Antibody Fv variants against a Fervidicoccus fontis biotin-binding subunit

The starting design was an antibody Fv directed at the biotin-binding subunit of a carboxyl transferase from Fervidicoccus fontis, possibly a single domain of it. All structures and binding effects here are model predictions, and experiments might show otherwise. Numbering is sequential along each chain.

Target: MVVVTSKVPGKIVDILVKDGDEVKKNQVLLKIESMKMIIETRSPKDGKVEKIFVSKGDFVQKDKPLLEIS

Starting design: VH: QVQLVQSGAEVKKPGASVKVSCKASGYTSTDASINWVRQAPGQGLEWMGWISGYNGKTNYAQKVQGRVTMTADTSTSTAYMDLRSLRSDDTAVYYCARAGQVDDDEYIFALHVWGQGTTVTVSS VL: DIVMTQTPLSLSVTPGQPASISCKSSQSLYNEFFPNLLYWYLQKPGQPPQLLIYEVSNRASGVPDRFSGSGSGTDFTLKISRVEAEDVGIYYCMQASDAHDTFGQGTKVEIK

Predicted complex (target, then binder):
């Protein structure tokens, strides 16, 4: 079980997965608009999305929990 | 690891143009930006602008606004900096540098990978 | 553009002695949601610049712990606790807090 956290403060602009989805290492899970960049949040491992803590449009701070991968 | 390899040295006359290439090898990401930084002989670093790997958006330093065009070719992982209407004070080493995520990456906004530099000499 | 001003522009240091470099920004780098996006680079003779410190105080991978950064707002400092021969070169601060990145003028560090 791994909790994926935000590396940057910013606005969630896209969530590309749903609860229950199977994901592969480096698969893009969501995107954060941070100042002058769109930052892709990628899965750290193969696994399954257990829970998504955020919604499109949310502002997140650095280290905010985004989702869990099992 | 990501490496940036730049095109070779150029000698130009005033009024000409130069186009420097910067090819990324290894991992590259669409969320990265390629920055161009130049250094005149004996002088400090001068940021010229960046191009987004995500959407191709550019932002140029005021001093070169109107004379520079930065482009990228995603199919070849190559960024270009085209500087026009060259003057003798454009003589410099031109670096490309990457910002953006990497695997263990706390460096997202840092210029953490640099090309080897391209010497451009503008002389009569 | 945010102007970054380094002092001194040149340092001559006895080996093993400390060095300190100041970097001041023309406006605060504070942002409600971001850390101060202030970076230090070292350009060794004949080489491209290399990242030394990111986000004020964090050492990049492989950077010895004799290097430390501090500061906030407009005032930032790079310290070298014991200068070694391999530390010679030109040190630059850079801000990335707005659309245009800007560098300080550079500080040349040499051994006397």
């Amino acid at each position: 079980m791994v909790v994926v956290t935000s590396k940057v403060p910013g606005k969630i602009v896209d969530i590309l997965v749903k609860d229950g989805d199977e994901v592969k290492k480096n698969q893009v899970l969501l995107k954060i608009e941070s100042m002058k960049m769109i930052i892709e949040t990628r899965s750290p491992k193969d696994g399954k999305v257990e829970k998504i803590f955020v919604s499109k449009g949310d502002f997140v701070q650095k280290d905010k929990p985004l989702l869990e991968i099992s | 690891q990501v490496q940036l390899v730049q095109s070779g040295a150029e000698v130009k006359k005033p009024g000409a143009s130069v186009k420097v290439s910067c090819k990324a090898s290894g991992y590259t990401s669409t969320d990265a930006s390629i920055n161009w930084v130049r250094q005149a002989p004996g002088q400090g670093l001068e940021w010229m602008g960046w191009i987004s790997g995500y959407n191709g958006k550019t932002n140029y330093a005021q001093k070169v606004q109107g004379r520079v065009t930065m482009t990228a070719d995603t199919s070849t992982s190559t960024a270009y900096m085209d500087l026009r209407s060259l003057r003798s004070d454009d003589t410099a080493v031109y670096y490309c540098a990457r910002a953006g995520q990497v695997d263990d990456d706390e460096y997202i906004f840092a210029l953490h990978v640099w090309g080897q530099g391209t010497t451009v000499t503008v002389s009569s | 553009d945010i102007v970054m001003t380094q002092t001194p522009l040149s340092l001559s240091v006895t080996p093993g002695q400390p060095a300190s470099i100041s970097c001041k920004s023309s406006q605060s780098l504070y942002n409600e949601f971001f850390p101060n996006l202030l970076y230090w680079y070292l350009q060794k003779p004949g080489q491209p610049p290399q990242l030394l410190i990111y986000e004020v105080s964090n050492r990049a991978s492989g950077v010895p712990d004799r290097f430390s950064g501090s500061g906030s707002g407009t005032d930032f400092t790079l310290k070298i606790s014991r200068v070694e021969a391999e530390d010679v070169g030109i040190y630059y601060c850079m801000q990335a807090s707005d659309a245009h990145d800007t560098f300080g003028q550079g500080t040349k560090v040499e051994i006397k």

The Fv sat over target Ser34 to Glu40. Heavy-chain Trp50 lay against target Lys36, which formed a salt bridge with light-chain Asp101. Heavy-chain Ile108 and Phe109 covered target Met37, while heavy-chain Asp31 and Tyr54 met target Ile38, leaving the aspartate near the like charge of target Glu40. Light-chain Phe33, Phe34 and Leu37 shared a nonpolar patch made by target Pro9, Met35 and Phe59.

Introducing heavy-chain S29N/Y54S/G100A with light-chain F34W left predicted affinity about unchanged. Heavy-chain Ser54 kept contact with target Ile38 and hydrogen-bonded to target Lys31 and Glu40, and the larger tryptophan reached target Val8. Heavy-chain Gln101 lost its hydrogen bond to the target backbone, perhaps offsetting these gains. The starting design remained the incumbent.

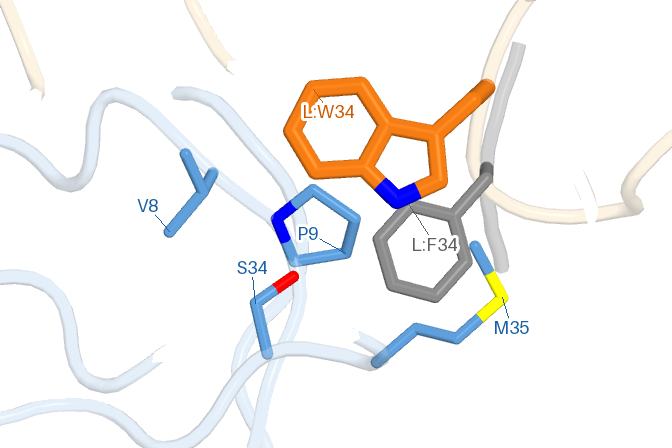
Light-chain F34W beside target Val8, Pro9, Ser34 and Met35, with the old side chain gray, the new one orange and the target blue. These views use one predicted model apiece and draw its polar contacts as dashes; the text follows the consensus of the predictions, so the two can differ.

Carrying heavy-chain I108Y and light-chain A96L/S97L/A99D, the binder improved in predicted binding and became the incumbent. Heavy-chain Asn35 gained a hydrogen bond to target Lys36. However, the tyrosine only grazed target Met37, heavy-chain Gln101 lost its contacts, and the new light-chain residues hardly met the target, so the contacts explained the gain poorly.

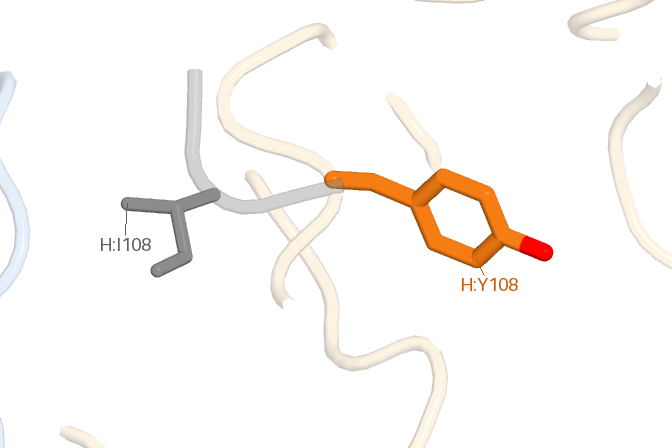
Heavy-chain I108Y, with the old binder laid onto the new pose and no target residue near enough to draw.

Relative to the incumbent, heavy-chain Y54F with light-chain F34S was predicted to bind worse. The tyrosine had touched target Val13 and Ile38, and the light-chain ring had covered target Pro9 and Met35. Serine would cover that nonpolar surface poorly, though no reliable pose emerged to confirm this.

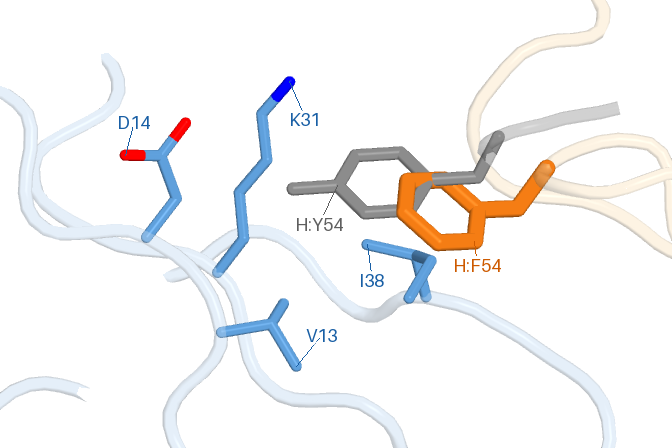
Heavy-chain Y54F near target Val13, Asp14, Lys31 and Ile38.

The takeaway for heavy-chain N35Y/D105H/F109L was that predicted binding deteriorated. The original residues had supplied, respectively, a hydrogen bond to target Lys36, a salt bridge to target Lys7 and a ring against target Ser34, Met35 and Met37. The variant could not be placed confidently, and any of these might have mattered.

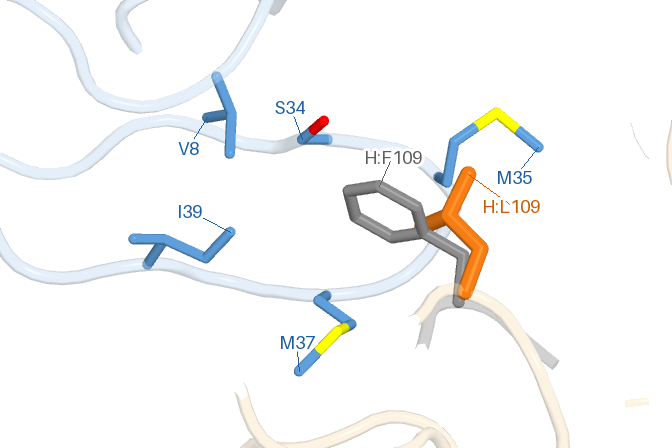
Heavy-chain F109L, laid onto the earlier design's pose, near target Val8, Ser34, Met35, Met37 and Ile39.

Introducing heavy-chain D31F/Y54L decreased predicted affinity. Both original residues had rested on target Ile38, the aspartate also pairing with it backbone to backbone. Reshaping both may have spoiled that fit, but the new pose was uncertain.

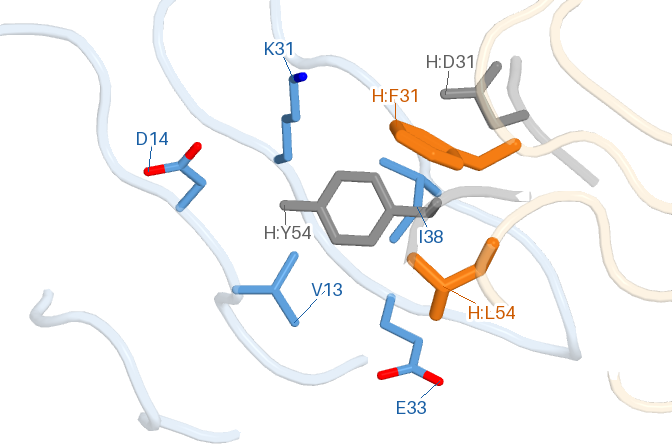
Heavy-chain D31F/Y54L near target Val13, Lys31, Glu33 and Ile38.

With heavy-chain S29R/S33Q and light-chain F33L, the binder was about unchanged in modelled binding, so the incumbent stayed. In a shifted pose, the arginine formed a salt bridge with target Glu40. Against that, target Lys36 lost its bonds to heavy-chain residues 33 and 35 and light-chain Asp101, and the leucine kept target Pro9 but missed Phe59 and Gln61. Gains and losses plausibly cancelled.

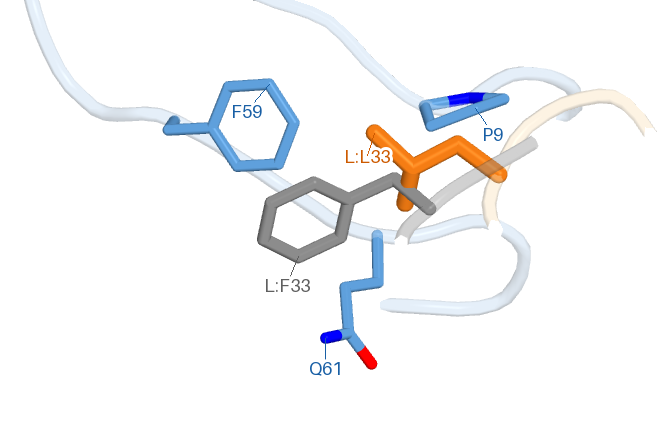
Light-chain F33L beside target Pro9, Phe59 and Gln61.

Compared with the incumbent, heavy-chain S33A/Y54Q/Y107R with light-chain F34Y was expected to bind worse. Heavy-chain Tyr107 had lain on target Val8, Met37 and Ile39, a greasy surface unlikely to welcome arginine. Without a dependable pose, that remained only one candidate cause.

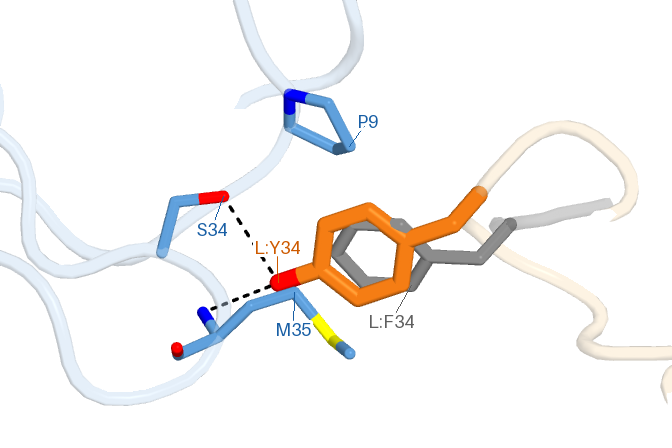
Light-chain F34Y beside target Pro9, Ser34 and Met35.

For heavy-chain Y107L with light-chain F33M/F34V, computed binding deteriorated. Aromatic rings around target Val8, Pro9 and Met35 all gave way to aliphatic side chains. These may have covered the patch less fully, although the model settled on no clear pose.

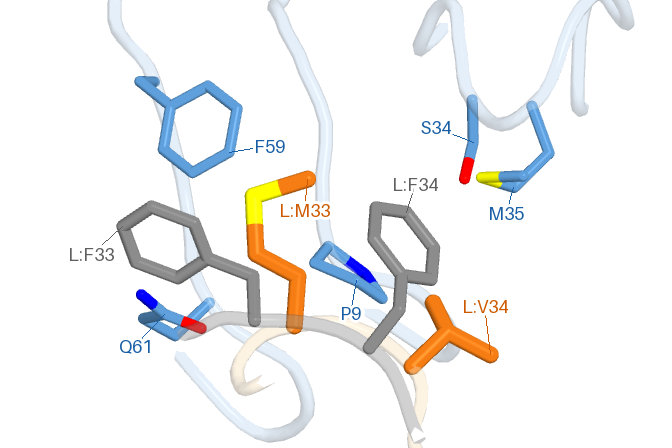
Light-chain F33M/F34V near target Pro9, Met35, Phe59 and Gln61.

Introducing heavy-chain N35Y/A99F with light-chain D101E lowered predicted affinity. The substitutions altered polar partners of target Lys36 and put a ring where alanine had met target Met37. Crowding seemed plausible, but there was no trustworthy pose to inspect.

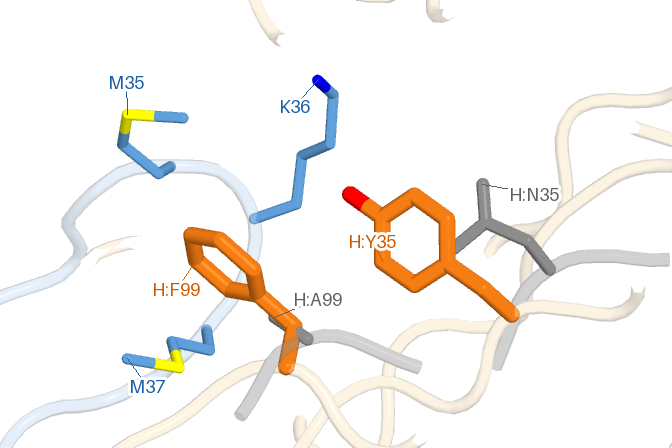
Heavy-chain N35Y/A99F near target Met35, Lys36 and Met37.

Carrying heavy-chain T30V/S33I and light-chain F34M, the binder roughly matched the incumbent in predicted binding and was not kept. Methionine preserved the contacts with target Pro9 and Met35. Isoleucine traded hydrogen bonds to the target Lys36 backbone for packing on target Lys36 and Met37. Heavy-chain Asn35 lost its hydrogen bond, while heavy-chain Gln101 regained one to the target Glu40 backbone.

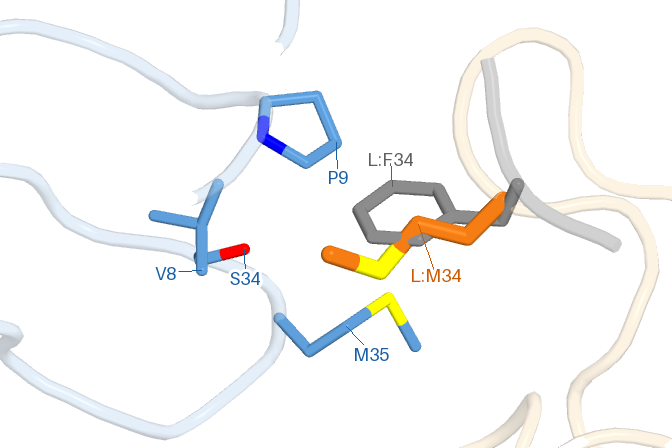
Light-chain F34M beside target Val8, Pro9, Ser34 and Met35.

Relative to the incumbent, heavy-chain A32Y/S52L was predicted to bind better, and it was carried forward. Tyrosine stayed on target Met37, as alanine had, while leucine reached target Ile38 from a position previously without steady contact. The added nonpolar packing was a likely contributor, though neither substitution was tested alone.

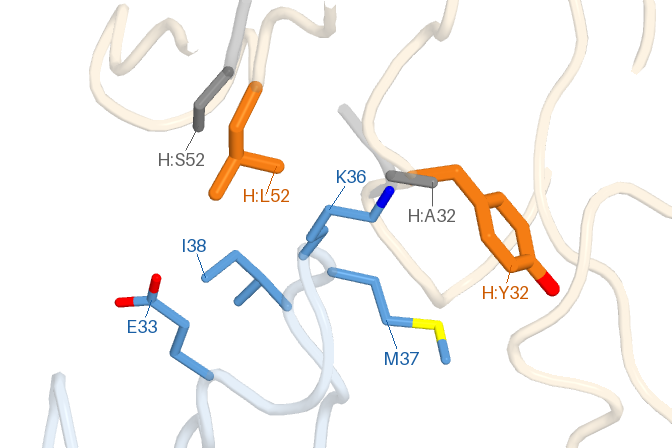
Heavy-chain A32Y/S52L near target Glu33, Lys36, Met37 and Ile38.

The takeaway for heavy-chain D31L/F109Y/L111M with light-chain D101A was that predicted binding deteriorated sharply. Alanine removed the salt bridge to target Lys36, the pose shifted, and heavy-chain residues 31 and 33 lost their backbone pairing with target Ile38 and Lys36. The tyrosine's new hydrogen bond to target Ser34 apparently could not compensate, and the methionine made no steady contact.

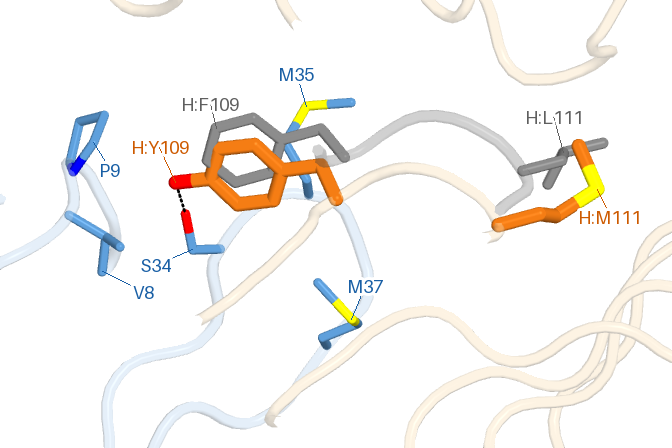
Heavy-chain F109Y/L111M near target Val8, Pro9, Ser34, Met35 and Met37.

Introducing heavy-chain D31E/Y32D/F109I with light-chain F34G greatly decreased predicted affinity. No convincing pose resulted. Stripping rings from target Pro9, Met35 and Met37, while placing a carboxylate by the last of these, probably undermined the nonpolar packing.

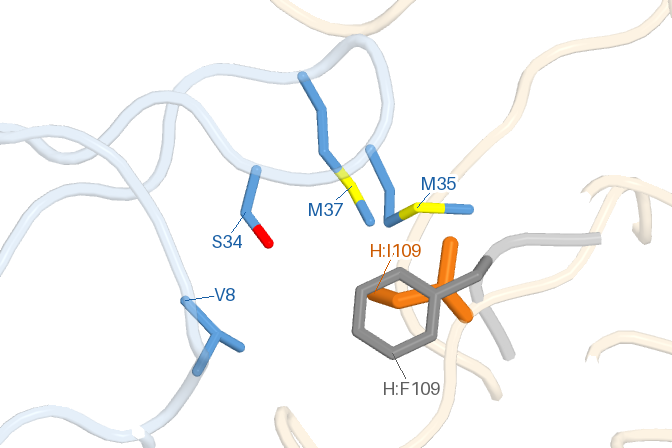
Heavy-chain F109I, laid onto the earlier design's pose, near target Val8, Ser34, Met35 and Met37.

With heavy-chain S33Y/A99I, the binder was severely impaired in modelled binding. The serine had hydrogen-bonded to the target Lys36 backbone, and the alanine had touched target Met37. The combined bulk may have blocked this close approach, though the pose was too uncertain to tell.

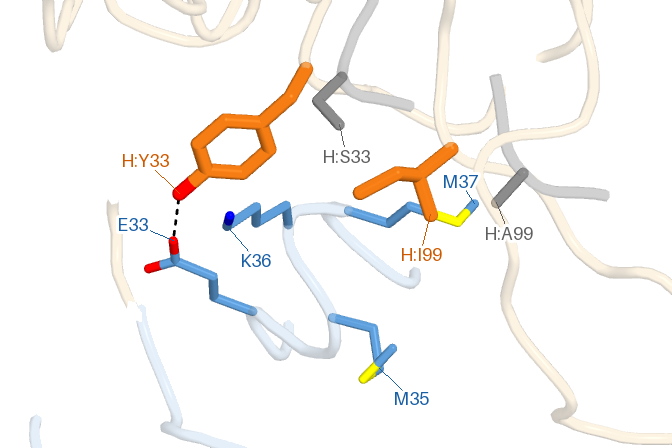
Heavy-chain S33Y/A99I near target Glu33, Met35, Lys36 and Met37.

Against the incumbent, heavy-chain D31L/A99T/Y108I was predicted to bind far better, and it took over. Leucine kept the backbone bond to target Ile38 and added packing on target Glu40, removing a negative charge near that acid. Threonine touched target Lys36 as well as Met37, and the restored isoleucine only brushed target Met37. Credit could not be divided, and D31L had earlier appeared in a much poorer variant, so its companions evidently mattered.

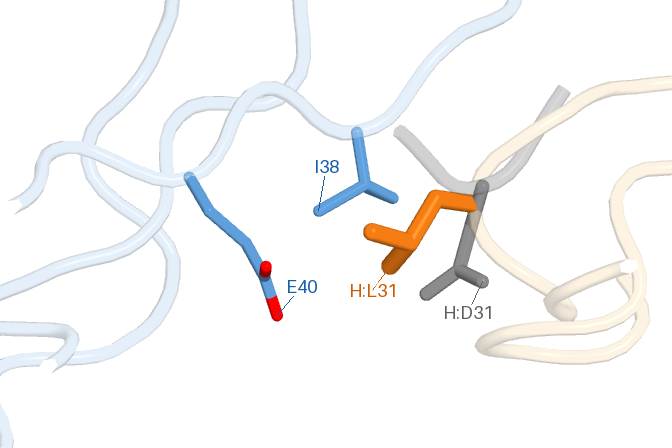
Heavy-chain D31L beside target Ile38 and Glu40.

For heavy-chain L52Y/V102K/F109Y with light-chain D101S, computed binding fell steeply. The tyrosines hydrogen-bonded to target Glu33 and Ser34, while the new lysine found no steady partner. Target Lys36 lost its salt bridge and hydrogen bonds from heavy-chain Ser33 and Asn35, and the leucine contact with target Ile38 vanished. Those losses probably outweighed the new bonds.

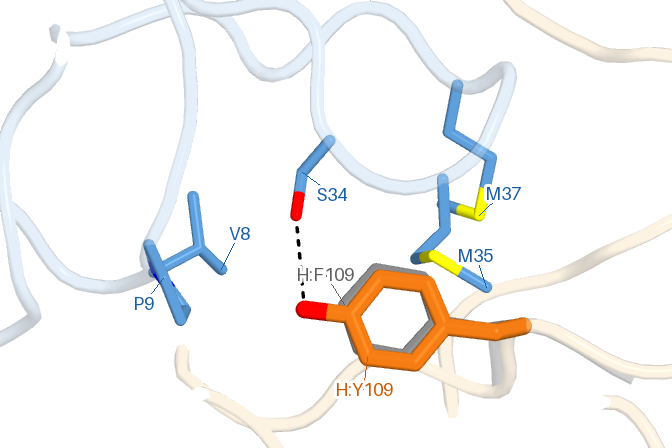
Heavy-chain F109Y near target Val8, Pro9, Ser34, Met35 and Met37.

Introducing heavy-chain Y54L with light-chain L37Y greatly reduced predicted affinity. The new leucine lost the tyrosine's contacts with target Lys31 and Ile38, the new tyrosine scarcely met target Met35, and light-chain Phe33 left target Pro9. Fresh packing on target Val8 and Phe59 seemed insufficient to make up for this.

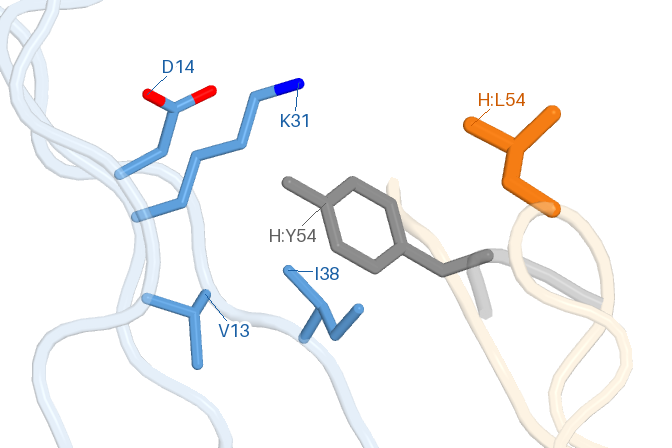
Heavy-chain Y54L near target Val13, Asp14, Lys31 and Ile38.

Carrying heavy-chain L52F and light-chain F33D/F34K, the binder was strongly impaired in predicted binding. The phenylalanine spread across more of the target, and light-chain Asp99 gained a salt bridge to target Lys36. The charged replacements, however, gave up packing on target Pro9 and Phe59, and heavy-chain Lys57 lost its salt bridge to target Glu33. Uncovering the nonpolar patch was a likely cost.

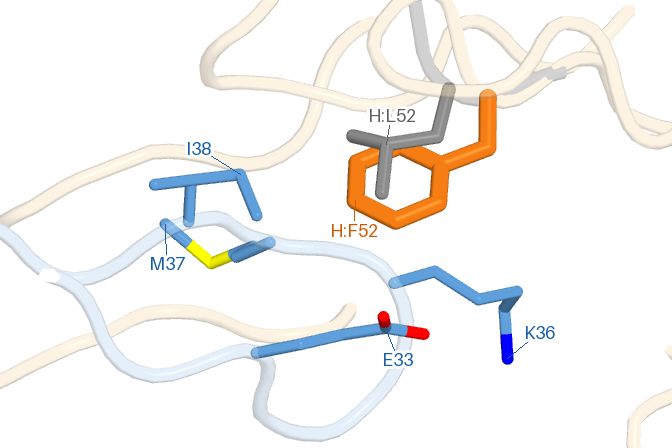
Heavy-chain L52F near target Glu33, Lys36, Met37 and Ile38.

The best design overall carried heavy-chain D31L/A32Y/S52L/A99T and light-chain A96L/S97L/A99D. It had a confidently modelled interface and was predicted to bind far better than the start.

Final design: VH: QVQLVQSGAEVKKPGASVKVSCKASGYTSTLYSINWVRQAPGQGLEWMGWILGYNGKTNYAQKVQGRVTMTADTSTSTAYMDLRSLRSDDTAVYYCARTGQVDDDEYIFALHVWGQGTTVTVSS VL: DIVMTQTPLSLSVTPGQPASISCKSSQSLYNEFFPNLLYWYLQKPGQPPQLLIYEVSNRASGVPDRFSGSGSGTDFTLKISRVEAEDVGIYYCMQLLDDHDTFGQGTKVEIK

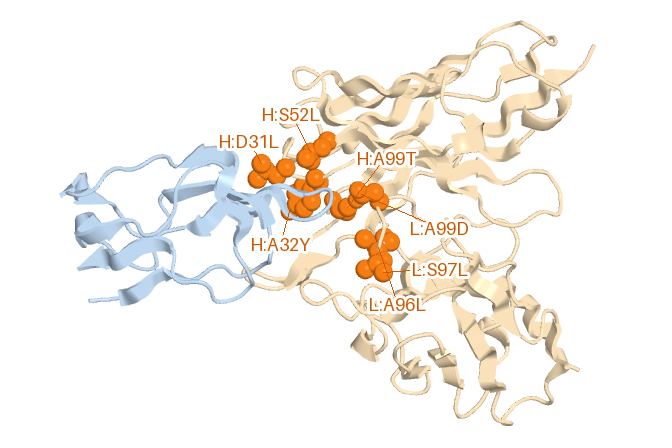
The final complex, with the target pale blue, the binder pale orange and side chains that differ from the start as orange spheres.

The predictions favored a binder that paired its backbone with target Lys36 and Ile38, through heavy-chain residues 33 and 31, and surrounded that stretch with uncharged side chains. Heavy-chain Leu31, Leu52 and Tyr54 served target Ile38, and heavy-chain Tyr32, Thr99, Tyr107 and Phe109 served target Met37. Target Lys36 was best accommodated by a ring, a hydrogen-bond partner and an acid: heavy-chain Trp50 and Asn35 and light-chain Asp101. Every variant replacing that aspartate fared worse, although one shifted pose lost its salt bridge without net cost. The target Pro9 patch favored sizeable nonpolar residues at light-chain 33 and 34, with phenylalanines in the best design, leucine tolerated at 33, and tryptophan or methionine at 34.

The predictions disfavored small or charged residues on that patch, large side chains at heavy-chain 35 and 99, leucine at heavy-chain 54, and replacement of heavy-chain Tyr107 or Phe109. Because substitutions always came in groups, each of these preferences remained an inference.